The target is an RCK C-terminal domain-containing protein from the unclassified Parcubacteria group, and the sequence used here may be just one domain of it. The binder is an antibody Fv. Every structure and every verdict on binding that follows comes from computation, with no experiment behind it.

Target sequence: MKIGRMRRKVKMKTINYETYIPVNSMVSGKTVRRVENESGLKISQVHNGLITPETCILPAPNMVLRPGMAVKVCGINRREFEKFRKVIFTRVIDGKEVY

Starting binder: VH: QVQLVQSGAEVKKPGSSVKVSCKASGGFFSSYAIGWVRQAPGQGLEWVGSVAFDLGTTNYARKFQGRVTITADKSSNIAYMELTSLRFEDTAVYYCARTFSFWPDESGKIKPGPIFVWGQGTTVTVSS VL: QSALTQPPSASGSPGQSVTISCTGTYNDIGRNNFISWYQQHAGKVPKLMIFEVAIRQSGVPDRFSGSKSGNTASLTVSGLQAEDEADYYCSSSTDKDSTLVFGGGTKLTVL

Folding the sequences together gives this model.
Amino acid sequence: MKIGRMRRKVKMKTINYETYIPVNSMVSGKTVRRVENESGLKISQVHNGLITPETCILPAPNMVLRPGMAVKVCGINRREFEKFRKVIFTRVIDGKEVY
Amino acid sequence: QVQLVQSGAEVKKPGSSVKVSCKASGGFFSSYAIGWVRQAPGQGLEWVGSVAFDLGTTNYARKFQGRVTITADKSSNIAYMELTSLRFEDTAVYYCARTFSFWPDESGKIKPGPIFVWGQGTTVTVSS
Amino acid sequence: QSALTQPPSASGSPGQSVTISCTGTYNDIGRNNFISWYQQHAGKVPKLMIFEVAIRQSGVPDRFSGSKSGNTASLTVSGLQAEDEADYYCSSSTDKDSTLVFGGGTKLTVL
């Protein structure tokens, strides 16, 4: 059996996705490297403000994520997309994580 | 920067349908929503609905459910809004819009984010 | 129908501050931080000014600020200038229907 060859039998659909970091996101104040290590995701771009380039250019690993930044992930499948959404949109309110 | 360019003005009779196009120039439809907002003469802004093509989901405002179909052709970077059973009250400027997408619920509906790019608008006039 | 209530007009003299309110339900405003403000000059397309209650979009002067208290969001324009004369709309990206709702708009006049 060819476990781990699912891509060869069925090509998984992938997407490029961008959003912004909301107020109180659990990623606020963390570096790109830290978020990638904790989530297993690869952040493909970070930009100040909601005007994002139409490219997938890796950010500096020590860049600090802050509310209002646009964040892009490229070439992700549905599972990675759902994880990315949860990572960005889980907020910390009164010391509790709220999704 | 992505620009949204819409099709030209339409004059329609009550009971007919209109299909407005919105082409994204200089870019591609990645993982964002293309939404539609209308503005009747002298009135405010009203959300119509959106499509997030990379996940195959649409989201229509309750007022338009059953009369609107929002689609896109990823190969041409064109989104469409079709509104059927037109009424005089549907006379408005229809804007297409680029938003960031959110995934708020388990039904697969996406919550539209802030609108940071607007099309130039398409005037639809419904008259007999 | 509009779920968000704005005053139909507001006014101020150059250099003064004006605050425009946007009142909704707990679900649309009180617990929801996905609130934006748009500026629309006569005959023009709308422009995003503020999102996430208080974050200014790139290129928006810092005399525009946003806030929220209870079920009311507010846009404050300080140091009012003639070019600030426009219609202003609030919006909320709601959880209930996963939709965007707009306020009715406020015409800001600079005296």

The site takes in a strand running from I15 to Y20, loop residues such as P22, V23, L50, E54, P67 and G68, and a helix carrying R85 and F89. Binder residues take the prefix H: for the heavy chain or L: for the light chain, while target residues have no prefix. Numbering runs sequentially along each chain and follows no antibody scheme. Each round edits the baseline, meaning the best design so far, and is compared with it.

Round 1 changes F to Y at position H:29, in CDR-H1. For binding to the target, the edit is predicted to be neutral. Neither ring keeps a steady contact with the target, so the added hydroxyl appears to have no partner here. The baseline stays.

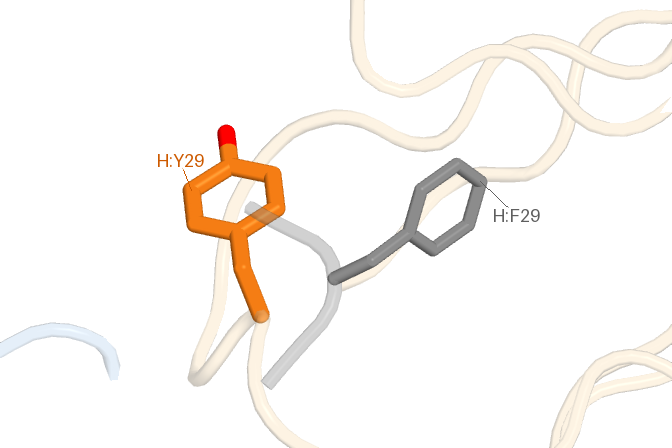
F to Y at H:29, with the old side chain in gray and the new in orange; target residues would be blue, but none is close enough to draw. These views use one predicted model apiece and draw its polar contacts as dashes; the text counts only contacts that most of the models share.

Round 2 changes P to M at position H:114, in CDR-H3. The edit renders the binder less potent in the model. Proline lies against Y20 and L50, whereas methionine keeps only Y20. The pose shifts: H:W103 picks up I15, N77 and R78, but H:F102 loses F89, L:F51 loses G68 and L:E52 loses P22. Proline restricts the backbone, so a flexible replacement may hold the loop less well against the site. The edit is dropped.

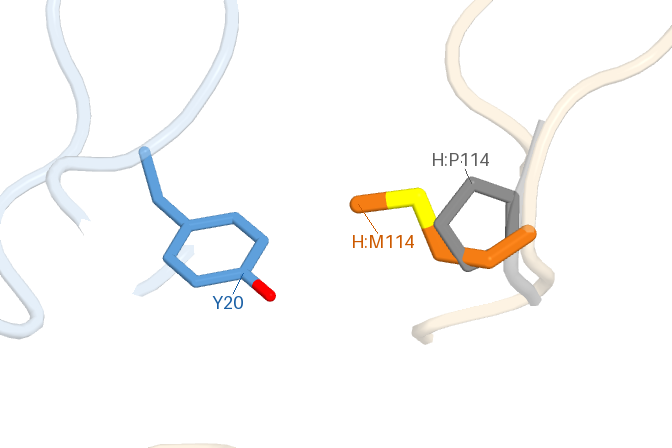
P to M at H:114 beside Y20, with the old binder laid onto the new pose.

Round 3 changes F to W at position H:100, also in CDR-H3. The variant is predicted to bind the target worse. Phenylalanine nestles among E18, T19, Y20 and L50, and tryptophan retains the first three but loses L50. The binder also moves, breaking the hydrogen bond from L:E52 to Y20 and separating H:F102 from F89 and H:P114 from L50. The larger ring probably cannot fit without displacing its neighbors, and H:F100 stays.

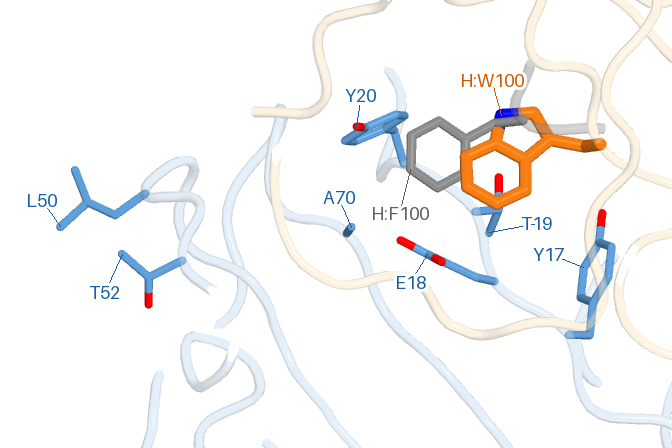
F to W at H:100, with target residues including E18, T19, Y20 and L50.

Round 4 changes F to L at position H:53, in CDR-H2. Next to the baseline, this variant is expected to bind about equally well. Neither side chain engages the target steadily, which would explain why removing the ring matters so little. The baseline is unchanged.

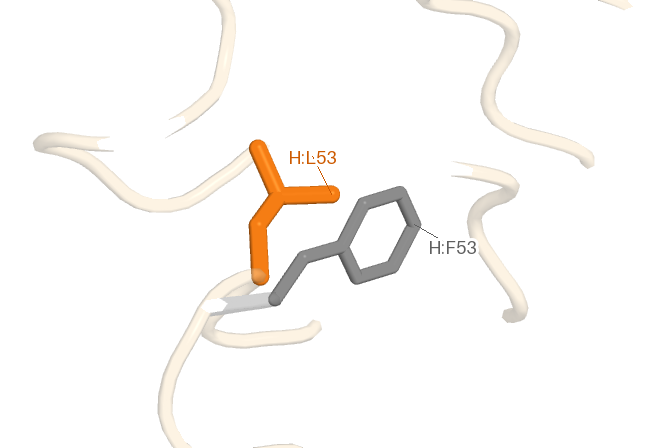
F to L at H:53, with no target residue near enough to draw.

Round 5 combines F to L at position H:28, S to R at H:30 and R to H at H:98. Under these edits, predicted binding is worse. In the baseline, H:F28 only grazes N16 and E54, and H:S30 grazes N16, while H:R98 forms a salt bridge with E18. The variant cannot be placed reliably on the target, so its contacts are unknown. Histidine is shorter than arginine and mostly uncharged, making loss of the salt bridge a plausible cause, but the three edits are not separated. None is kept.

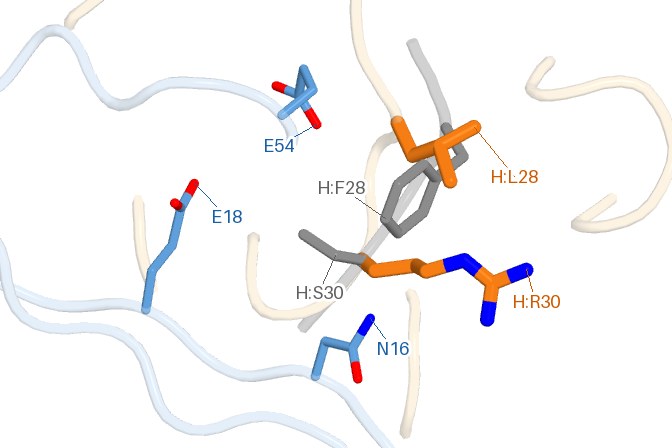
F to L at H:28 and S to R at H:30, laid onto the earlier pose near N16, E18 and E54.

Round 6 combines Y to F at position H:32, F to W at H:100 and I to V at L:55. The computation places this variant far below the baseline. Before the edits, H:Y32 brushes E18, H:F100 sits between the strand and L50, and L:I55 covers V23, P67 and G68. Afterward, no dependable pose emerges. Tryptophan at H:100 is already unfavorable alone, and removing a hydroxyl near E18 or shortening L:55 may add to the cost. All three edits are discarded.

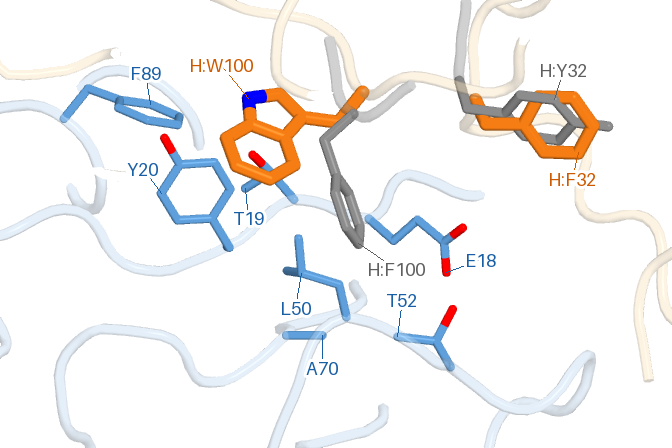
F to W at H:100 and Y to F at H:32, laid onto the earlier pose, with target residues including E18, T19, Y20 and L50.

Round 7 changes L to P at position H:55, in CDR-H2. For modelled binding, the edit is neutral. Leucine rests against F81, and proline makes no lasting contact. This hydrophobic contact therefore seems dispensable, a reminder that touching the target does not always mean contributing much. The baseline stays.

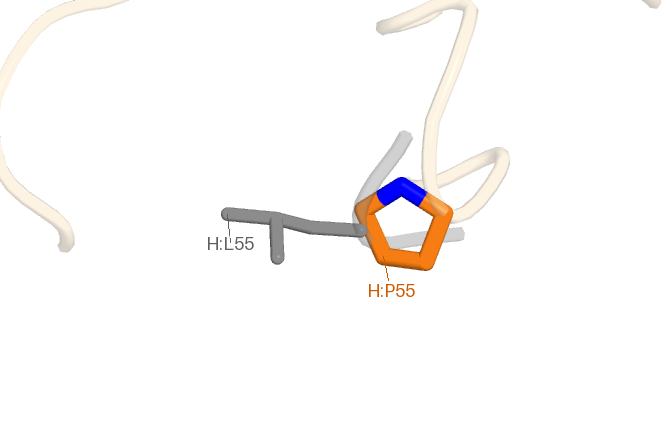
L to P at H:55, with the old binder laid onto the new pose and no target residue in drawing range.

Round 8 changes E to A at position L:52, in CDR-L2. The edit renders the binder far less potent by prediction. Glutamate hydrogen-bonds to Y20 and to the backbone of V23, and it also lies against Y20, P22 and V23. With alanine, the model finds no convincing placement for the binder. A methyl group has neither the reach nor the hydrogen-bond acceptors of glutamate, and since this is the only edit, L:E52 looks like an anchor. It stays.

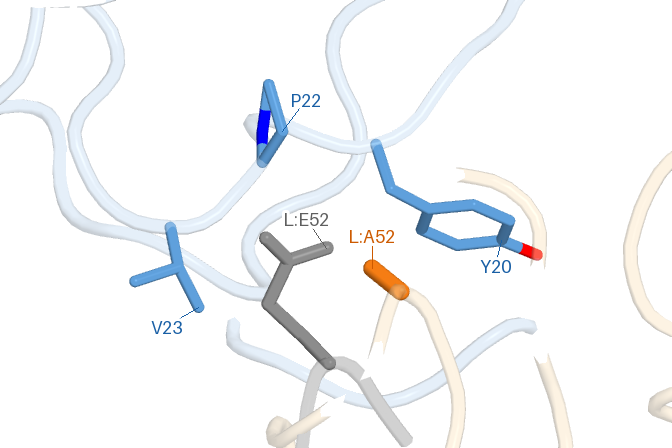
E to A at L:52, beside Y20, P22 and V23.

Round 9 changes F to P at position H:53. The variant is predicted to bind the target about as well. As with leucine, this position makes no steady contact before or after. The hydrogen bond from L:E52 to the V23 backbone disappears at little apparent cost, suggesting that the value of that glutamate does not rest on this one bond. The baseline is unchanged.

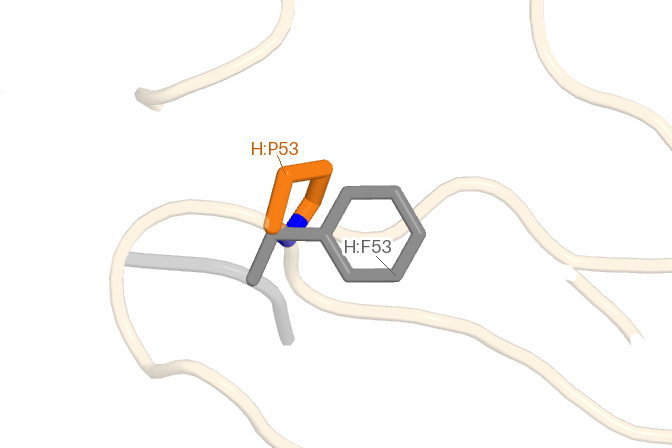
F to P at H:53, with no target residue close enough to show.

Round 10 combines F to L at position H:53, W to F at H:103 and Q to S at L:57. Next to the baseline, the variant is predicted to bind better. H:53 remains out of contact. At H:103, tryptophan lies against F81 and R85, while phenylalanine keeps R85 and adds a hydrogen bond to it through its own backbone. Serine at L:57 gives up both glutamine's contact with L50 and its hydrogen bond to that residue's backbone.

Elsewhere, H:S31 settles against N16 and E18, forming a backbone-to-backbone hydrogen bond with E18, and H:P114 loses L50. The H:53 edit is neutral alone and the L:57 edit removes contacts, so the smaller ring at H:103 is a plausible source of the gain, though it is not isolated. All three edits enter the baseline.

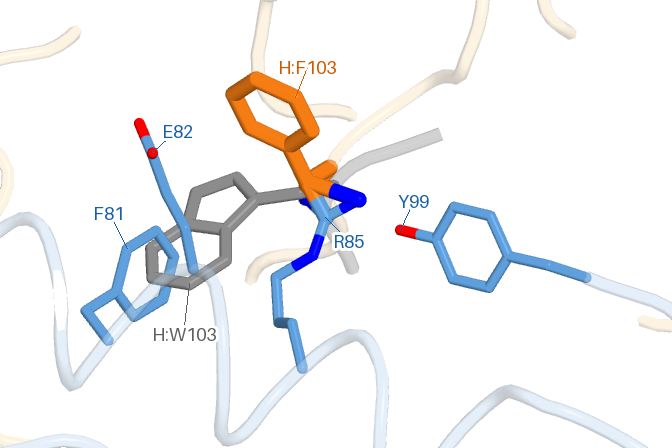
W to F at H:103, with F81, E82, R85 and Y99.

Round 11 combines G to Y at position H:27, F to Y at H:29 and G to P at H:113. Under these edits, computed binding is better. Glycine at H:27 scarcely reaches E54, whereas tyrosine lies against it and hydrogen-bonds to it through the binder backbone. H:29 goes from no steady contact to resting on N16 and K72. H:113, previously out of contact, now just brushes Y20, and proline there may stiffen CDR-H3.

The pose shifts as well. H:Y32 gains a hydrogen bond to E18, and the H:P104 backbone gains one to R91. H:S31 leaves N16 and swaps its backbone-to-backbone bond for a side-chain bond to the E18 backbone, while H:D54 leaves I15. In this new arrangement, H:F103 lies against Y20 and F89. Tyrosine at H:29 is neutral in round 1, so its new contacts seem to depend on the surrounding edits. The three are carried forward together.

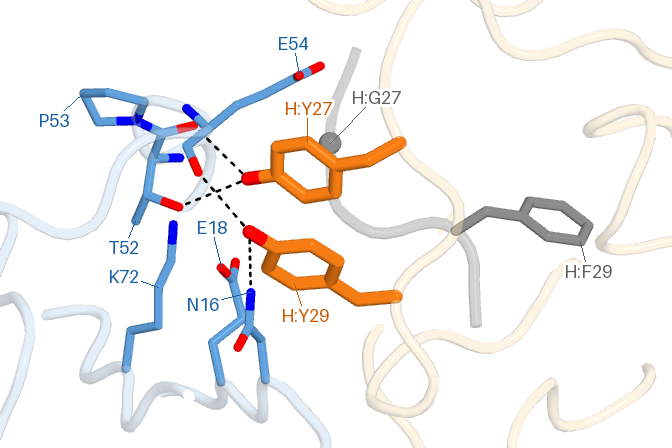
G to Y at H:27 and F to Y at H:29, with the old binder laid onto the new pose and target residues including N16, E54 and K72.

Round 12 combines Y to L at position H:27, F to L at H:103 and N to D at L:33. The prediction places this variant far below the baseline. Leucine at H:27 loses the grip on E54, leucine at H:103 loses Y20 and F89, and aspartate at L:33 loses a marginal contact with V23. H:E106 also comes away from R91 and I93. Leucine is hydrophobic but lacks a broad, flat face, which may matter at either aromatic position. The blame cannot be divided, and none of the edits is kept.

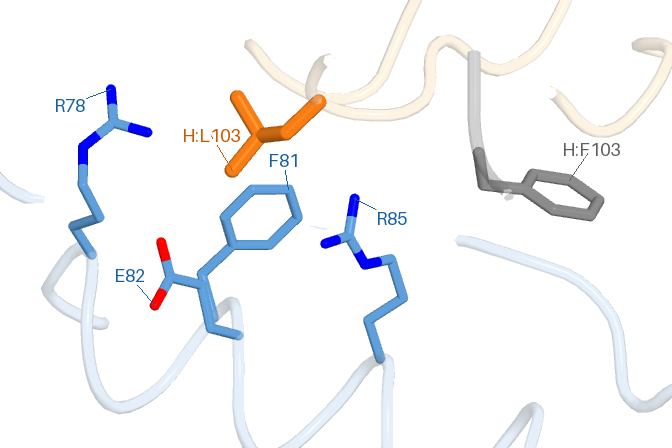
F to L at H:103, with the old binder laid onto the new pose, near R78, F81, E82 and R85.

Round 13 combines Y to N at position H:27, S to M at H:31 and F to D at H:103. For predicted binding, the set is strongly detrimental. The original residues engage E54, the Y17 and E18 stretch, and the Y20 and F89 pair, respectively, while the variant has no reliable pose. Asparagine offers less surface than tyrosine, methionine lacks the hydroxyl that bonds to the E18 backbone, and aspartate puts a charge where a ring meets other rings. Any of these could contribute. The baseline stays.

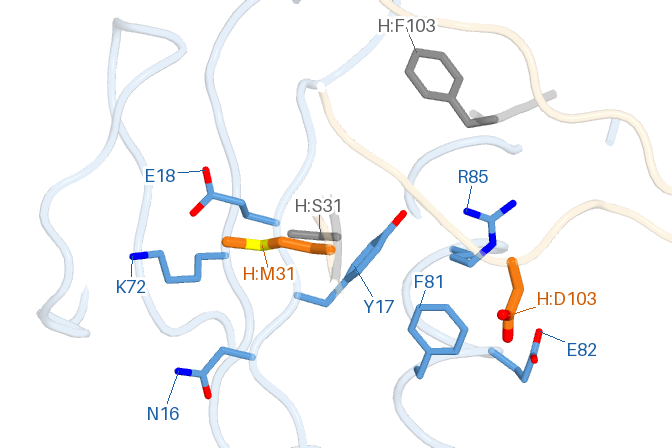
F to D at H:103 and S to M at H:31, laid onto the earlier pose, with target residues including Y17, E18, F81 and R85.

Round 14 combines F to W at position H:103, E to Y at H:106 and S to Y at L:58. These edits render the binder far less potent in the model. In the baseline, H:F103 meets Y20 and F89, H:E106 lies along R91 and I93, and L:S58 skims N48 and G49. The variant yields no trustworthy placement. Every replacement is bulkier, so crowding is possible, and H:106 also loses a negative charge next to an arginine. The starting design accommodates H:W103 in a different pose, so tryptophan cannot simply be blamed. The edits are dropped.

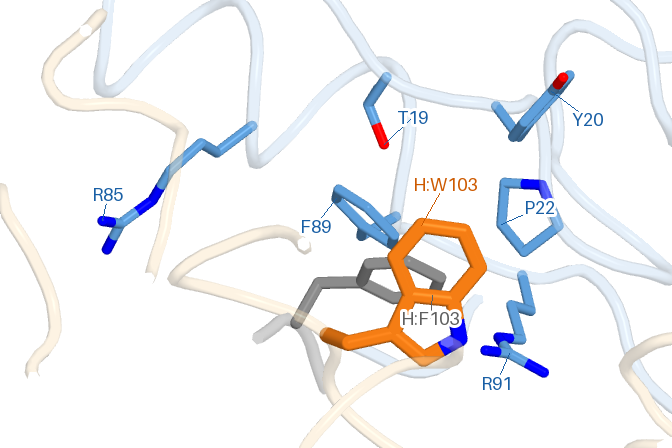
F to W at H:103, with target residues including Y20, R85, F89 and R91.

Round 15 combines Y to G at position H:27, Y to F at H:29 and I to P at H:110. The variant is expected to bind the target worse. Restoring the two starting CDR-H1 residues removes their contacts with E54, N16 and K72, and proline at H:110 loses a faint contact with R85. H:S31 also loses its bond to the E18 backbone, although L:I55 gains contact with V23. This supports a role for the tyrosine pair, with the caveat that H:110 changes too. The baseline stays.

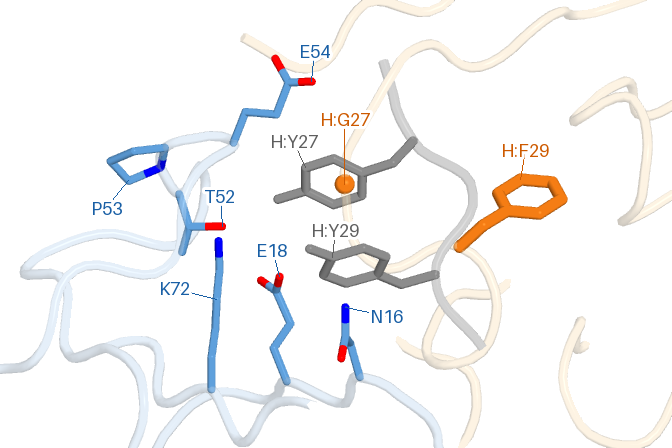
Y to G at H:27 and Y to F at H:29, with target residues including N16, E18, E54 and K72.

Round 16 changes S to Q at position L:57, in CDR-L2. Next to the baseline, the variant is predicted to bind better. Serine has no steady contact, whereas the longer glutamine lies against L50 and hydrogen-bonds to its backbone. This single edit restores the starting residue and suggests that round 10 gains despite its serine: a favorable combination can hide an unfavorable member. The edit is kept.

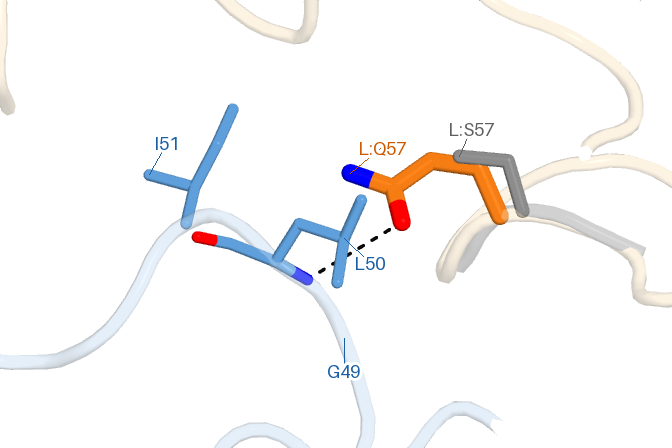
S to Q at L:57, beside G49, L50 and I51.

This design is the best overall, with a confidently modelled interface and far better predicted binding than the start. It differs by five residues: H:Y27, H:Y29, H:L53, H:F103 and H:P113.

Final binder: VH: QVQLVQSGAEVKKPGSSVKVSCKASGYFYSSYAIGWVRQAPGQGLEWVGSVALDLGTTNYARKFQGRVTITADKSSNIAYMELTSLRFEDTAVYYCARTFSFFPDESGKIKPPPIFVWGQGTTVTVSS VL: QSALTQPPSASGSPGQSVTISCTGTYNDIGRNNFISWYQQHAGKVPKLMIFEVAIRQSGVPDRFSGSKSGNTASLTVSGLQAEDEADYYCSSSTDKDSTLVFGGGTKLTVL

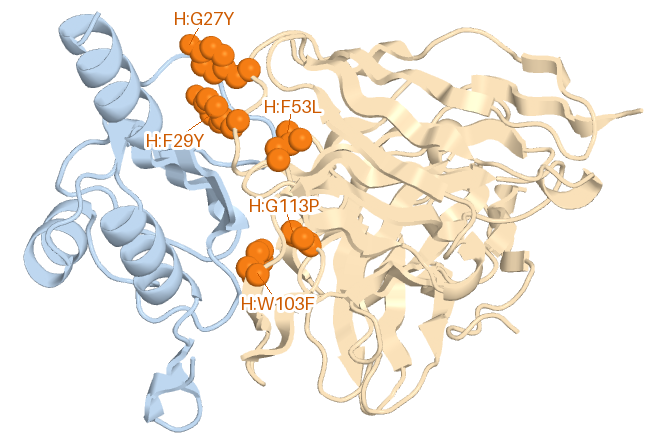
The whole final complex, with the target in pale blue, the binder in pale orange and side chains that differ from the start as orange spheres.

For this target, the predictions favor a binder that surrounds Y20 and L50 with well-fitted nonpolar groups and secures them with hydrogen bonds. Single edits give the clearest guidance: glutamate at L:52 for Y20 and V23, glutamine at L:57 to reach the L50 backbone, phenylalanine at H:100, and proline at H:114. L:F51, L:I55 and H:F116 complete this patch in the model.

Combined edits, with less certainty about each position, favor tyrosines at H:27 and H:29 for E54, N16 and K72, hydroxyl-bearing H:S31 and H:Y32 at E18, and phenylalanine at H:103 against Y20 and F89. Nearby, the CDR-H3 backbone bonds to R85 and R91, with H:E106 lying along R91 and I93. H:53 and H:55 tolerate the replacements tried. The predictions argue against shortening L:52 or L:57, enlarging H:100, replacing H:P114 with a flexible side chain, and combinations that strip the rings from H:27 and H:103 or add bulk around the edge of the site.